The nanobody covered a largely helical face of a toxin from Alteromonadales, where aromatic and aliphatic side chains lay among charged ones. Every structure and outcome described here reflects how a predictive model saw the interface, and none was measured at the bench.

The target sequence: MGKYRLTEEAKEDLRRIYEYEYKELGERSADEYFYSFFDAFNKLADSPLLYQSIDEIRPGYKPCPHRSDVIYYRINQGIVEIMAIIGGQDIDVWL

The starting nanobody: QVQLQESGGGLVQAGGSLRLSCAGSGRISSLERVAWFRQAPGKEREFVSSIFLFVDIAVYRDSVKGRFTIARDNAANAVYLQMNSLKPEDTAVYYCAARYRFSSSYYWGQGTQVTVSS

This is the structural model for those sequences.
Amino acid sequence: MGKYRLTEEAKEDLRRIYEYEYKELGERSADEYFYSFFDAFNKLADSPLLYQSIDEIRPGYKPCPHRSDVIYYRINQGIVEIMAIIGGQDIDVWL
Amino acid sequence: QVQLQESGGGLVQAGGSLRLSCAGSGRISSLERVAWFRQAPGKEREFVSSIFLFVDIAVYRDSVKGRFTIARDNAANAVYLQMNSLKPEDTAVYYCAARYRFSSSYYWGQGTQVTVSS
């Protein structure tokens, strides 16, 4: 089956998301959401073409909705690269 | 189950550095997470930092970001907390805590005292 990797930018997004969730709702909620991303990454690695590209905005990037966030990934030499994880209200700033 | 032993605490001047170490009786590679907590006199125990060992991602409380670094040392079978630019408000007993995946509770160390003088 396929593999994925996290960019440093995606790791920083995960840190930000975890720290926010911990502060607002505590450790249990933060852990649950944090681990749910890794389940999503594994699913993307197994089915990398599940989502359509947004080439008109960011060539080669594919958006995967995940709760209140969107996982942006691309496929590079057969590997799913997790490029960023952006909250819904932050998408306009990122784009 | 894993037993944890902290070391590296002590007395240090404000602005100084200390490195805390958390060593386990078993392989730390089998743990989901290692965390540091601290408790000052008369206060509740508070989260300081955590490392998720399966992805090597570290998280921090706001007041220590940029000053503290948590990392694993596979050769020593330990996790350390590098504490730089220490402030008197960092004075506390520091506890190492660990979890296995799907565990509902931490295994706790005994604690190590960190005292930061003005």
């Amino acid at each position: 089956m396929g593999k994925y990797r996290l960019t440093e930018e995606a790791k920083e997004d995960l840190r930000r998301i975890y720290e926010y969730e911990y502060k607002e709702l505590g450790e249990r909620s933060a852990d649950e959401y944090f681990y749910s991303f890794f389940d999503a990454f594994n699913k993307l690695a197994d089915s990398p073409l599940l989502y359509q590209s947004i080439d008109e905005i960011r060539p080669g990037y594919k958006p995967c909705p995940h709760r209140s966030d969107v996982i942006y990934y691309r496929i590079n030499q057969g590997i799913v690269e997790i490029m960023a994880i952006i909250g819904g209200q932050d998408i306009d700033v990122w784009l | 189950q894993v037993q944890l032993q902290e070391s590296g605490g002590g007395l240090v001047q404000a602005g100084g550095s200390l490195r805390l170490s958390c060593a386990g009786s078993g392989r730390i590679s089998s743990l989901e997470r290692v965390a540091w907590f601290r408790q000052a006199p008369g206060k509740e125990r508070e989260f300081v930092s955590s490392i998720f060992l399966f992805v090597d991602i570290a998280v921090y409380r706001d007041s220590v970001k940029g000053r503290f670094t948590i990392a694993r040392d596979n050769a020593a079978n330990a996790v350390y907390l590098q504490m730089n630019s220490l402030k008197p408000e960092d004075t506390a007993v520091y506890y190492c805590a660990a979890r296995y995946r799907f565990s509902s509770s931490y295994y706790w160390g005994q604690g190590t005292q960190v005292t930061v003088s003005s």

Residues are numbered sequentially along each chain, without an antibody numbering scheme. The binder's CDR2 covered the target's hydrophobic patch: F52 lay against Y18, F34 and Y35, F54 against F34, Y35 and F38, V55 against F38, and I57 against K11, L14 and F34. Alongside, the binder's R33 in CDR1 and R99 in CDR3 formed salt bridges with the target's acidic pair, E27 and D31, while its framework met E19, Y22 and K23. A script chose the replacements, all in the binder, and each variant was compared with the working design, the best one up to that point.

The first variant combined R33Y and I57Y, and it underperformed the starting design in silico by a wide margin. R33 had hydrogen-bonded to the target's Y18 as well as pairing with E27 and D31, and tyrosine offered no charge to those carboxylates. At 57, a ring may have been too large for the isoleucine's place. The variant could not be positioned with confidence, so both explanations are inferences from the earlier structure.

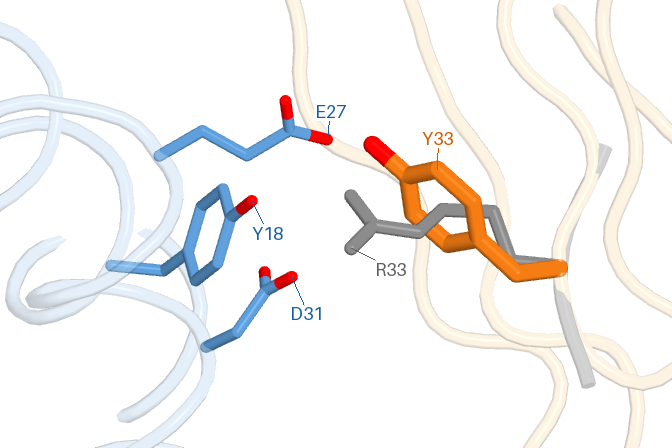
R33Y is shown with the variant laid onto the earlier pose, the old side chain in gray, the new one in orange and the target's Y18, E27 and D31 in blue. These views use one predicted model apiece and draw its polar contacts as dashes; the description keeps to bonds found in a majority of the models.

R33K, S104D and S105Y together outperformed the starting design in silico and became the working design. Lysine preserved the hydrogen bond to the target's Y18 and the salt bridges to E27 and D31, as a long, flexible cation could. CDR3 positions 104 and 105 had no lasting contact with the target before or after. These contacts did not explain the gain, and no single replacement could be credited.

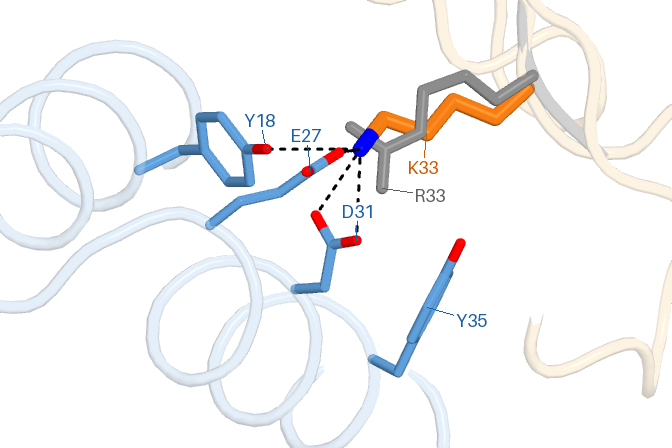
R33K is shown beside the target's Y18, E27, D31 and Y35.

With K33G, F52G and V55Y, the next variant fell far below the working design in silico. The glycines removed both a cation facing the target's acidic pair and the ring that had rested on Y18, F34 and Y35, while tyrosine added bulk where valine had met F38. No reliable binding arrangement emerged, plausibly because so much polar and hydrophobic contact was removed at once.

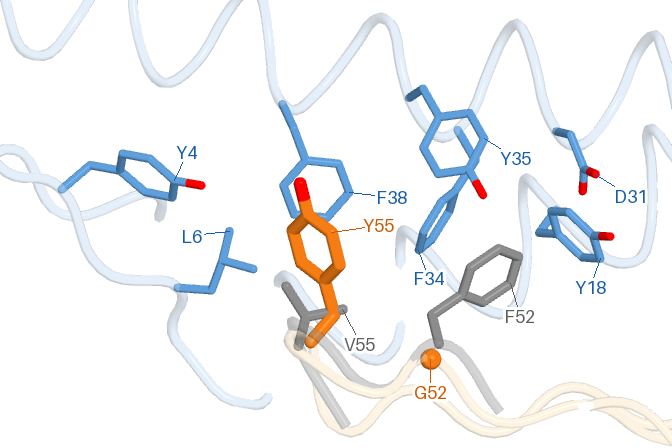
V55Y and F52G are overlaid on the earlier pose, near the target's L6, Y18, F34, Y35 and F38.

K33Y, R99K and Y105S underperformed in silico. Y33 only grazed the target's Y18 and E27, losing the lysine's hydrogen bond and salt bridges, whereas K99 retained the arginine's pairing with E27 and D31. Position 105 stayed out of contact. Elsewhere, the binder's I57 reached L14, but V59 lost R15, and K65 came close to that similarly charged arginine. The missing charge at 33 seemed the likeliest cause, although it was not isolated.

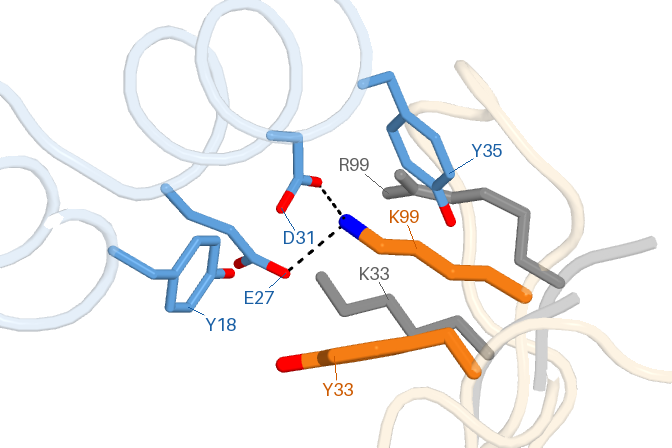
K33Y and R99K are drawn with the target's Y18, E27, D31 and Y35.

A variant carrying E32N, I57W and R99H underperformed badly in silico. The binder's E32 had leaned against the target's Y35 and hydrogen-bonded to it, a role asparagine might have filled only partly. Tryptophan was much larger than the isoleucine beside K11 and F34, and histidine, mostly neutral at physiological pH, was a poor substitute for arginine opposite E27 and D31. With the complex left uncertain, any of these could have contributed.

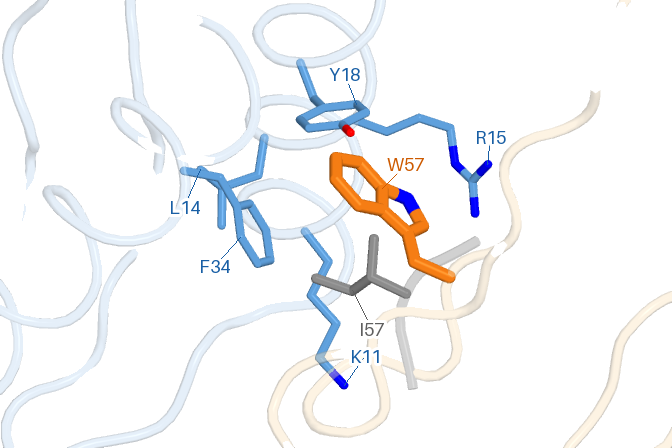
I57W appears among the target's K11, L14, R15, Y18 and F34.

Pairing F52Y with R99N brought a large drop in silico. Tyrosine kept the ring at 52 but introduced a hydroxyl among the target's Y18, F34 and Y35, where it may have lacked room or a partner. Asparagine had neither the reach nor the charge of the arginine that had engaged E27 and D31. The prediction settled on no dependable orientation, and the two effects could not be separated.

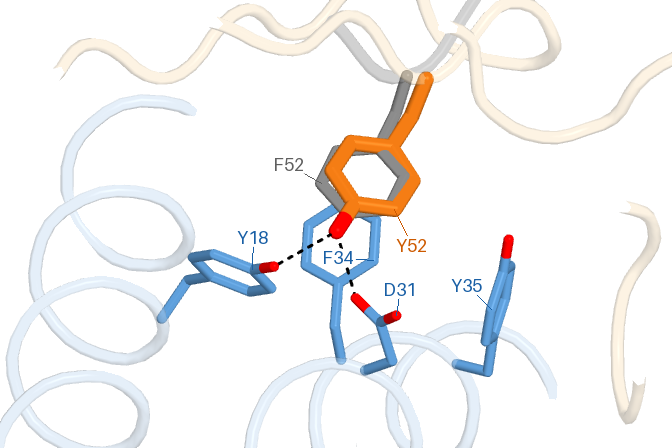
F52Y is shown against the target's Y18, D31, F34 and Y35.

F52K, F54L and Y106H together strongly underperformed the working design in silico. Lysine put a charge into the aromatic contact at 52, and leucine offered the target's F34, Y35 and F38 less flat surface than phenylalanine had. In CDR3, Y106 had rested against the target's E27 and hydrogen-bonded to it, which the shorter histidine might not have managed. The new contacts could not be established, but disruption of the aromatic patch was a reasonable suspect.

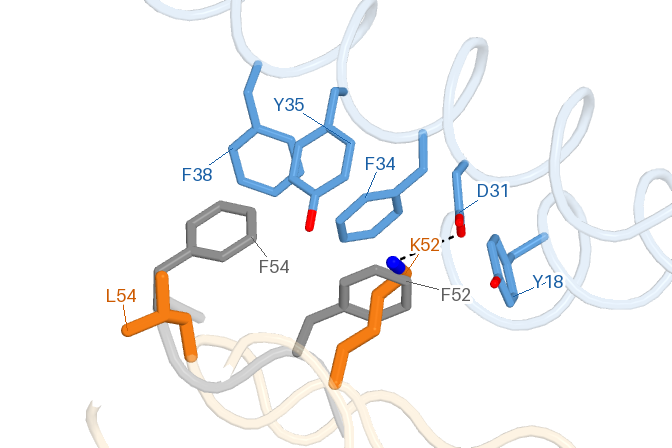
F52K and F54L are drawn beside the target's Y18, D31, F34, Y35 and F38.

The combination of K33M and F52T also lost heavily in silico. Methionine resembled lysine in length but could form no salt bridge with the target's E27 or D31. Threonine was small and polar, and probably could not span Y18, F34 and Y35 as the phenylalanine had. Where this variant sat on the toxin remained unresolved.

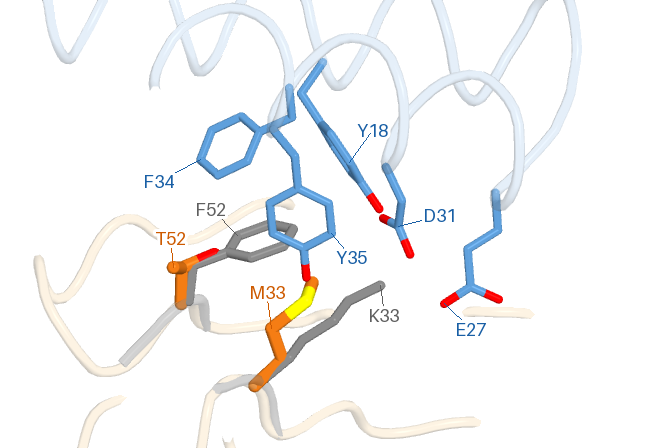
K33M and F52T are laid onto the earlier pose, with the target's Y18, E27, D31, F34 and Y35.

Introducing K33R, F54R and Y106R gave a variant that markedly underperformed in silico. Arginine at 33 had already made the same contacts as lysine in the starting design, so suspicion fell more on the other replacements. R54 brought a charge to the spot facing the target's F34, Y35 and F38, and R106 gave up the tyrosine contact with E27. Although arginine could in principle pair with that glutamate, no convincing complex was obtained.

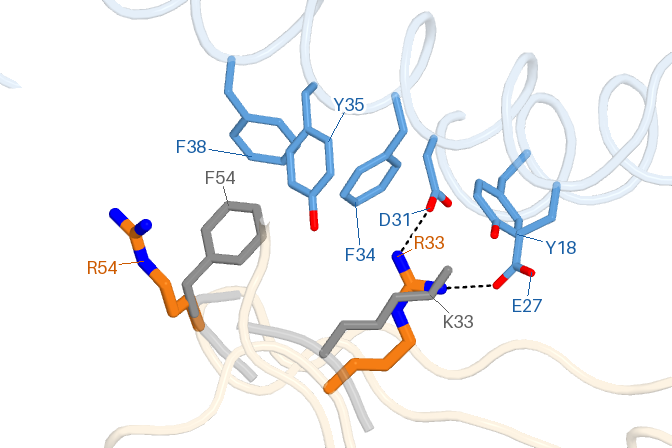
K33R and F54R are shown with the target's Y18, E27, D31, F34, Y35 and F38.

F54Q, V55N and I57T left the design far behind in silico. All three exchanged hydrophobic CDR2 side chains for polar ones, across a stretch that had covered the target's K11, F34, Y35 and F38. Burying amides and a hydroxyl against mostly nonpolar surface costs hydration with little in return, which may be why the nanobody found no well-defined position.

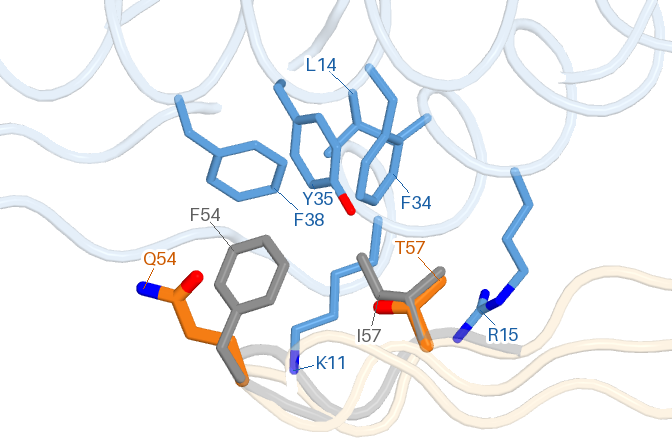
I57T and F54Q are superimposed on the earlier pose, near the target's K11, L14, F34, Y35 and F38.

The variant with F52W and V59Y underperformed in silico. Tryptophan kept the contacts with the target's Y18, F34 and Y35 and extended to D31, while Y59 kept Y18 and E19 but traded R15 for Y22. The binder's I57 picked up L14, yet its framework fared less well: F47 lost the target's Y22, and the backbone of Y60 lost its hydrogen bond to E19. Like charges also approached, the binder's D62 toward E19 and its K65 toward R15. The larger rings may have nudged the framework out of register.

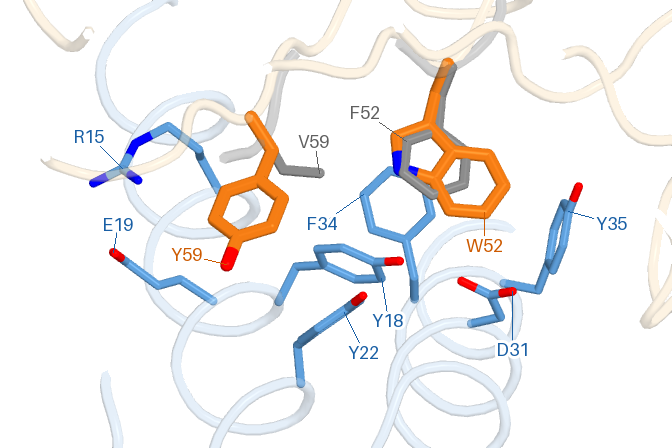
F52W and V59Y are drawn among the target's R15, Y18, E19, Y22, D31, F34 and Y35.

F52Y, F54L and R99K produced a steep decline in silico. Lysine at 99 had kept its salt bridges to the target's E27 and D31 in an earlier variant, which pointed toward CDR2. An added hydroxyl at 52 and a lost ring at 54 could both have disturbed the fit around F34 and Y35, but the modelled complex was too uncertain to confirm this.

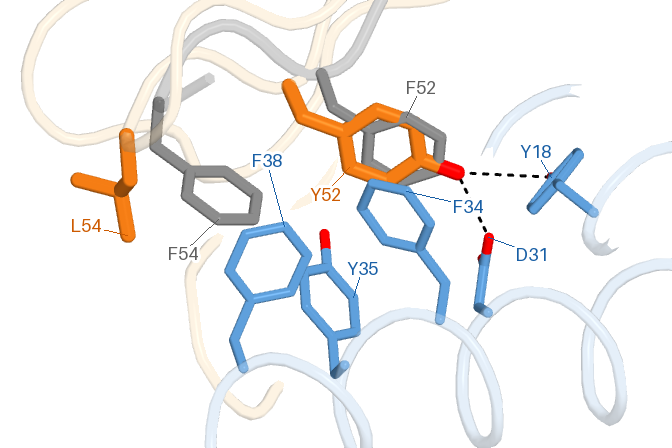
F52Y and F54L appear next to the target's Y18, D31, F34, Y35 and F38.

With V55I and F102G, the variant outperformed the working design in silico and took its place. Isoleucine kept the valine's contact with the target's F38 and, being one carbon larger, also reached L6 on a strand. The binder's K65 additionally settled against E19. CDR3 position 102 had no persistent contact as either phenylalanine or glycine. Fuller coverage of the hydrophobic patch was a plausible explanation, though an indirect effect of the glycine on its loop remained possible.

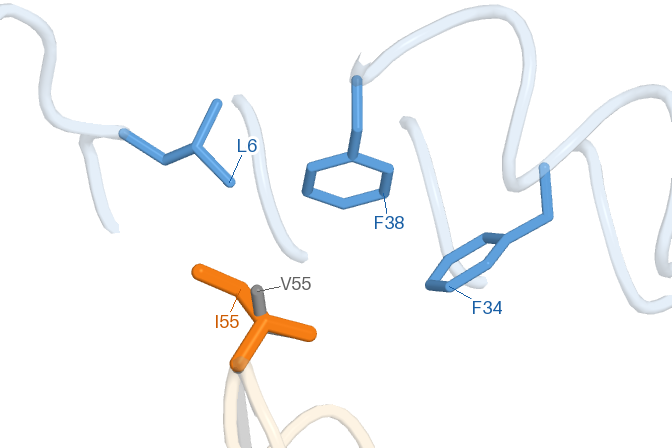
V55I is shown with the target's L6, F34 and F38.

F52Y, I55F and R99H fell well short of this new working design in silico. The hydroxyl at 52 again faced the target's aromatic residues, phenylalanine may have crowded the space by L6 and F38, and histidine probably weakened the attraction to E27 and D31. No trustworthy placement was found that could distinguish these possibilities.

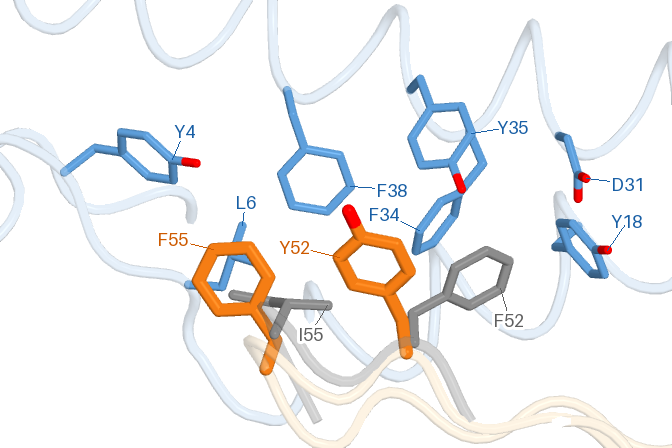
I55F and F52Y are overlaid on the earlier pose, beside the target's L6, Y18, F34, Y35 and F38.

E32D with I55V roughly matched the working design in silico and was not carried forward. The shorter aspartate still touched the target's Y35 and hydrogen-bonded to it. Valine kept F38 and met F34 instead of L6, and the binder's K65 no longer lay against E19. Since returning to valine cost nothing evident in this combination, the L6 contact looked less certain as the source of the earlier gain.

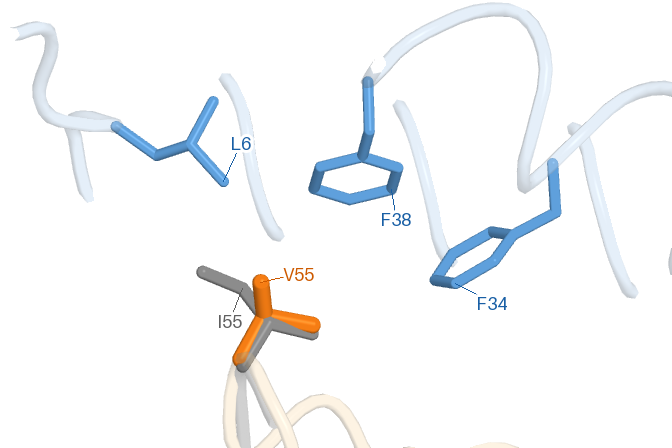
I55V is drawn near the target's L6, F34 and F38.

E32D, R99K and Y105S likewise performed on a par in silico, leaving the working design unchanged. D32 retained its interactions with the target's Y35, K99 paired with E27 and D31, and position 105 remained unengaged. Only the close fit of the binder's K65 against E19 was lost. This tolerance of R99K and Y105S strengthened the inference that K33Y had caused the decline when it accompanied them.

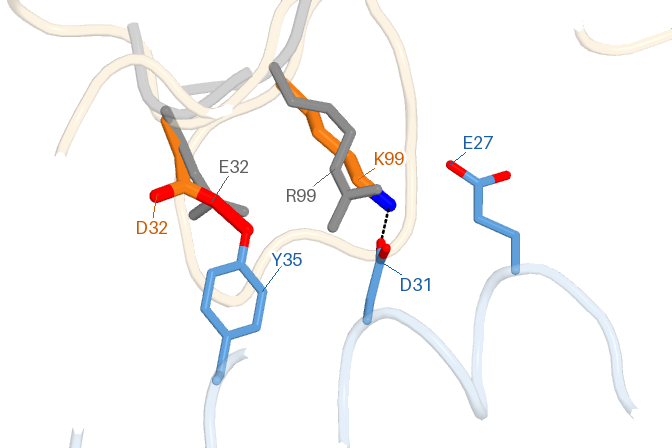
R99K and E32D are shown beside the target's E27, D31 and Y35.

K33R combined with Y106A underperformed in silico. Arginine reproduced the lysine's interactions with the target's Y18, E27 and D31, but alanine lost both the hydrogen bond and the surface contact that Y106 had made with E27. The binder's I55 also shifted from L6 to K11. Removal of the tyrosine was the more evident explanation, although a subtle preference for lysine at 33 could not be excluded.

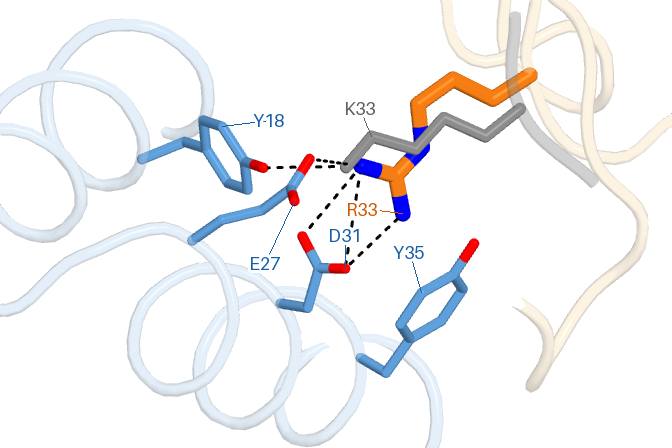
K33R appears with the target's Y18, E27, D31 and Y35.

The best design overall therefore carried R33K, S104D and S105Y from one variant and V55I and F102G from another. It far outperformed the start in silico, with moderate confidence in the predicted interface, which also included a hydrogen bond from the backbone of the binder's A58 to the target's R15.

The final sequence: QVQLQESGGGLVQAGGSLRLSCAGSGRISSLEKVAWFRQAPGKEREFVSSIFLFIDIAVYRDSVKGRFTIARDNAANAVYLQMNSLKPEDTAVYYCAARYRGSDYYYWGQGTQVTVSS

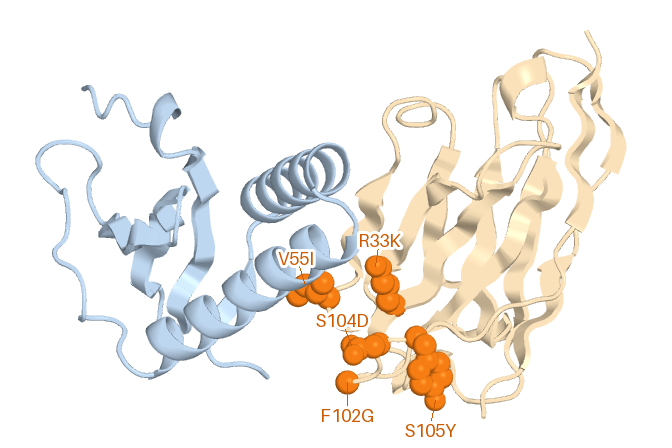
The whole final complex is shown with the target in pale blue, the binder in pale orange and the side chains that differ from the start as orange spheres.

The predictions favored a binder that covered this target's aromatic patch with hydrophobic CDR2 side chains: phenylalanines at 52 and 54 against Y18, F34, Y35 and F38, isoleucine or valine at 55, and isoleucine at 57. Opposite the target's E27 and D31, they favored lysine or arginine at both 33 and 99, supported by tyrosine at 106, while either glutamate or aspartate at 32 served Y35. They also favored keeping valine at 59 and the framework contacts with the target's E19, Y22 and K23. Although replacements were always tested in combination, the patterns to avoid were consistent: a neutral residue at 33 or 99, a polar or smaller one at 52 or 54, and larger rings at 52, 55, 57 or 59.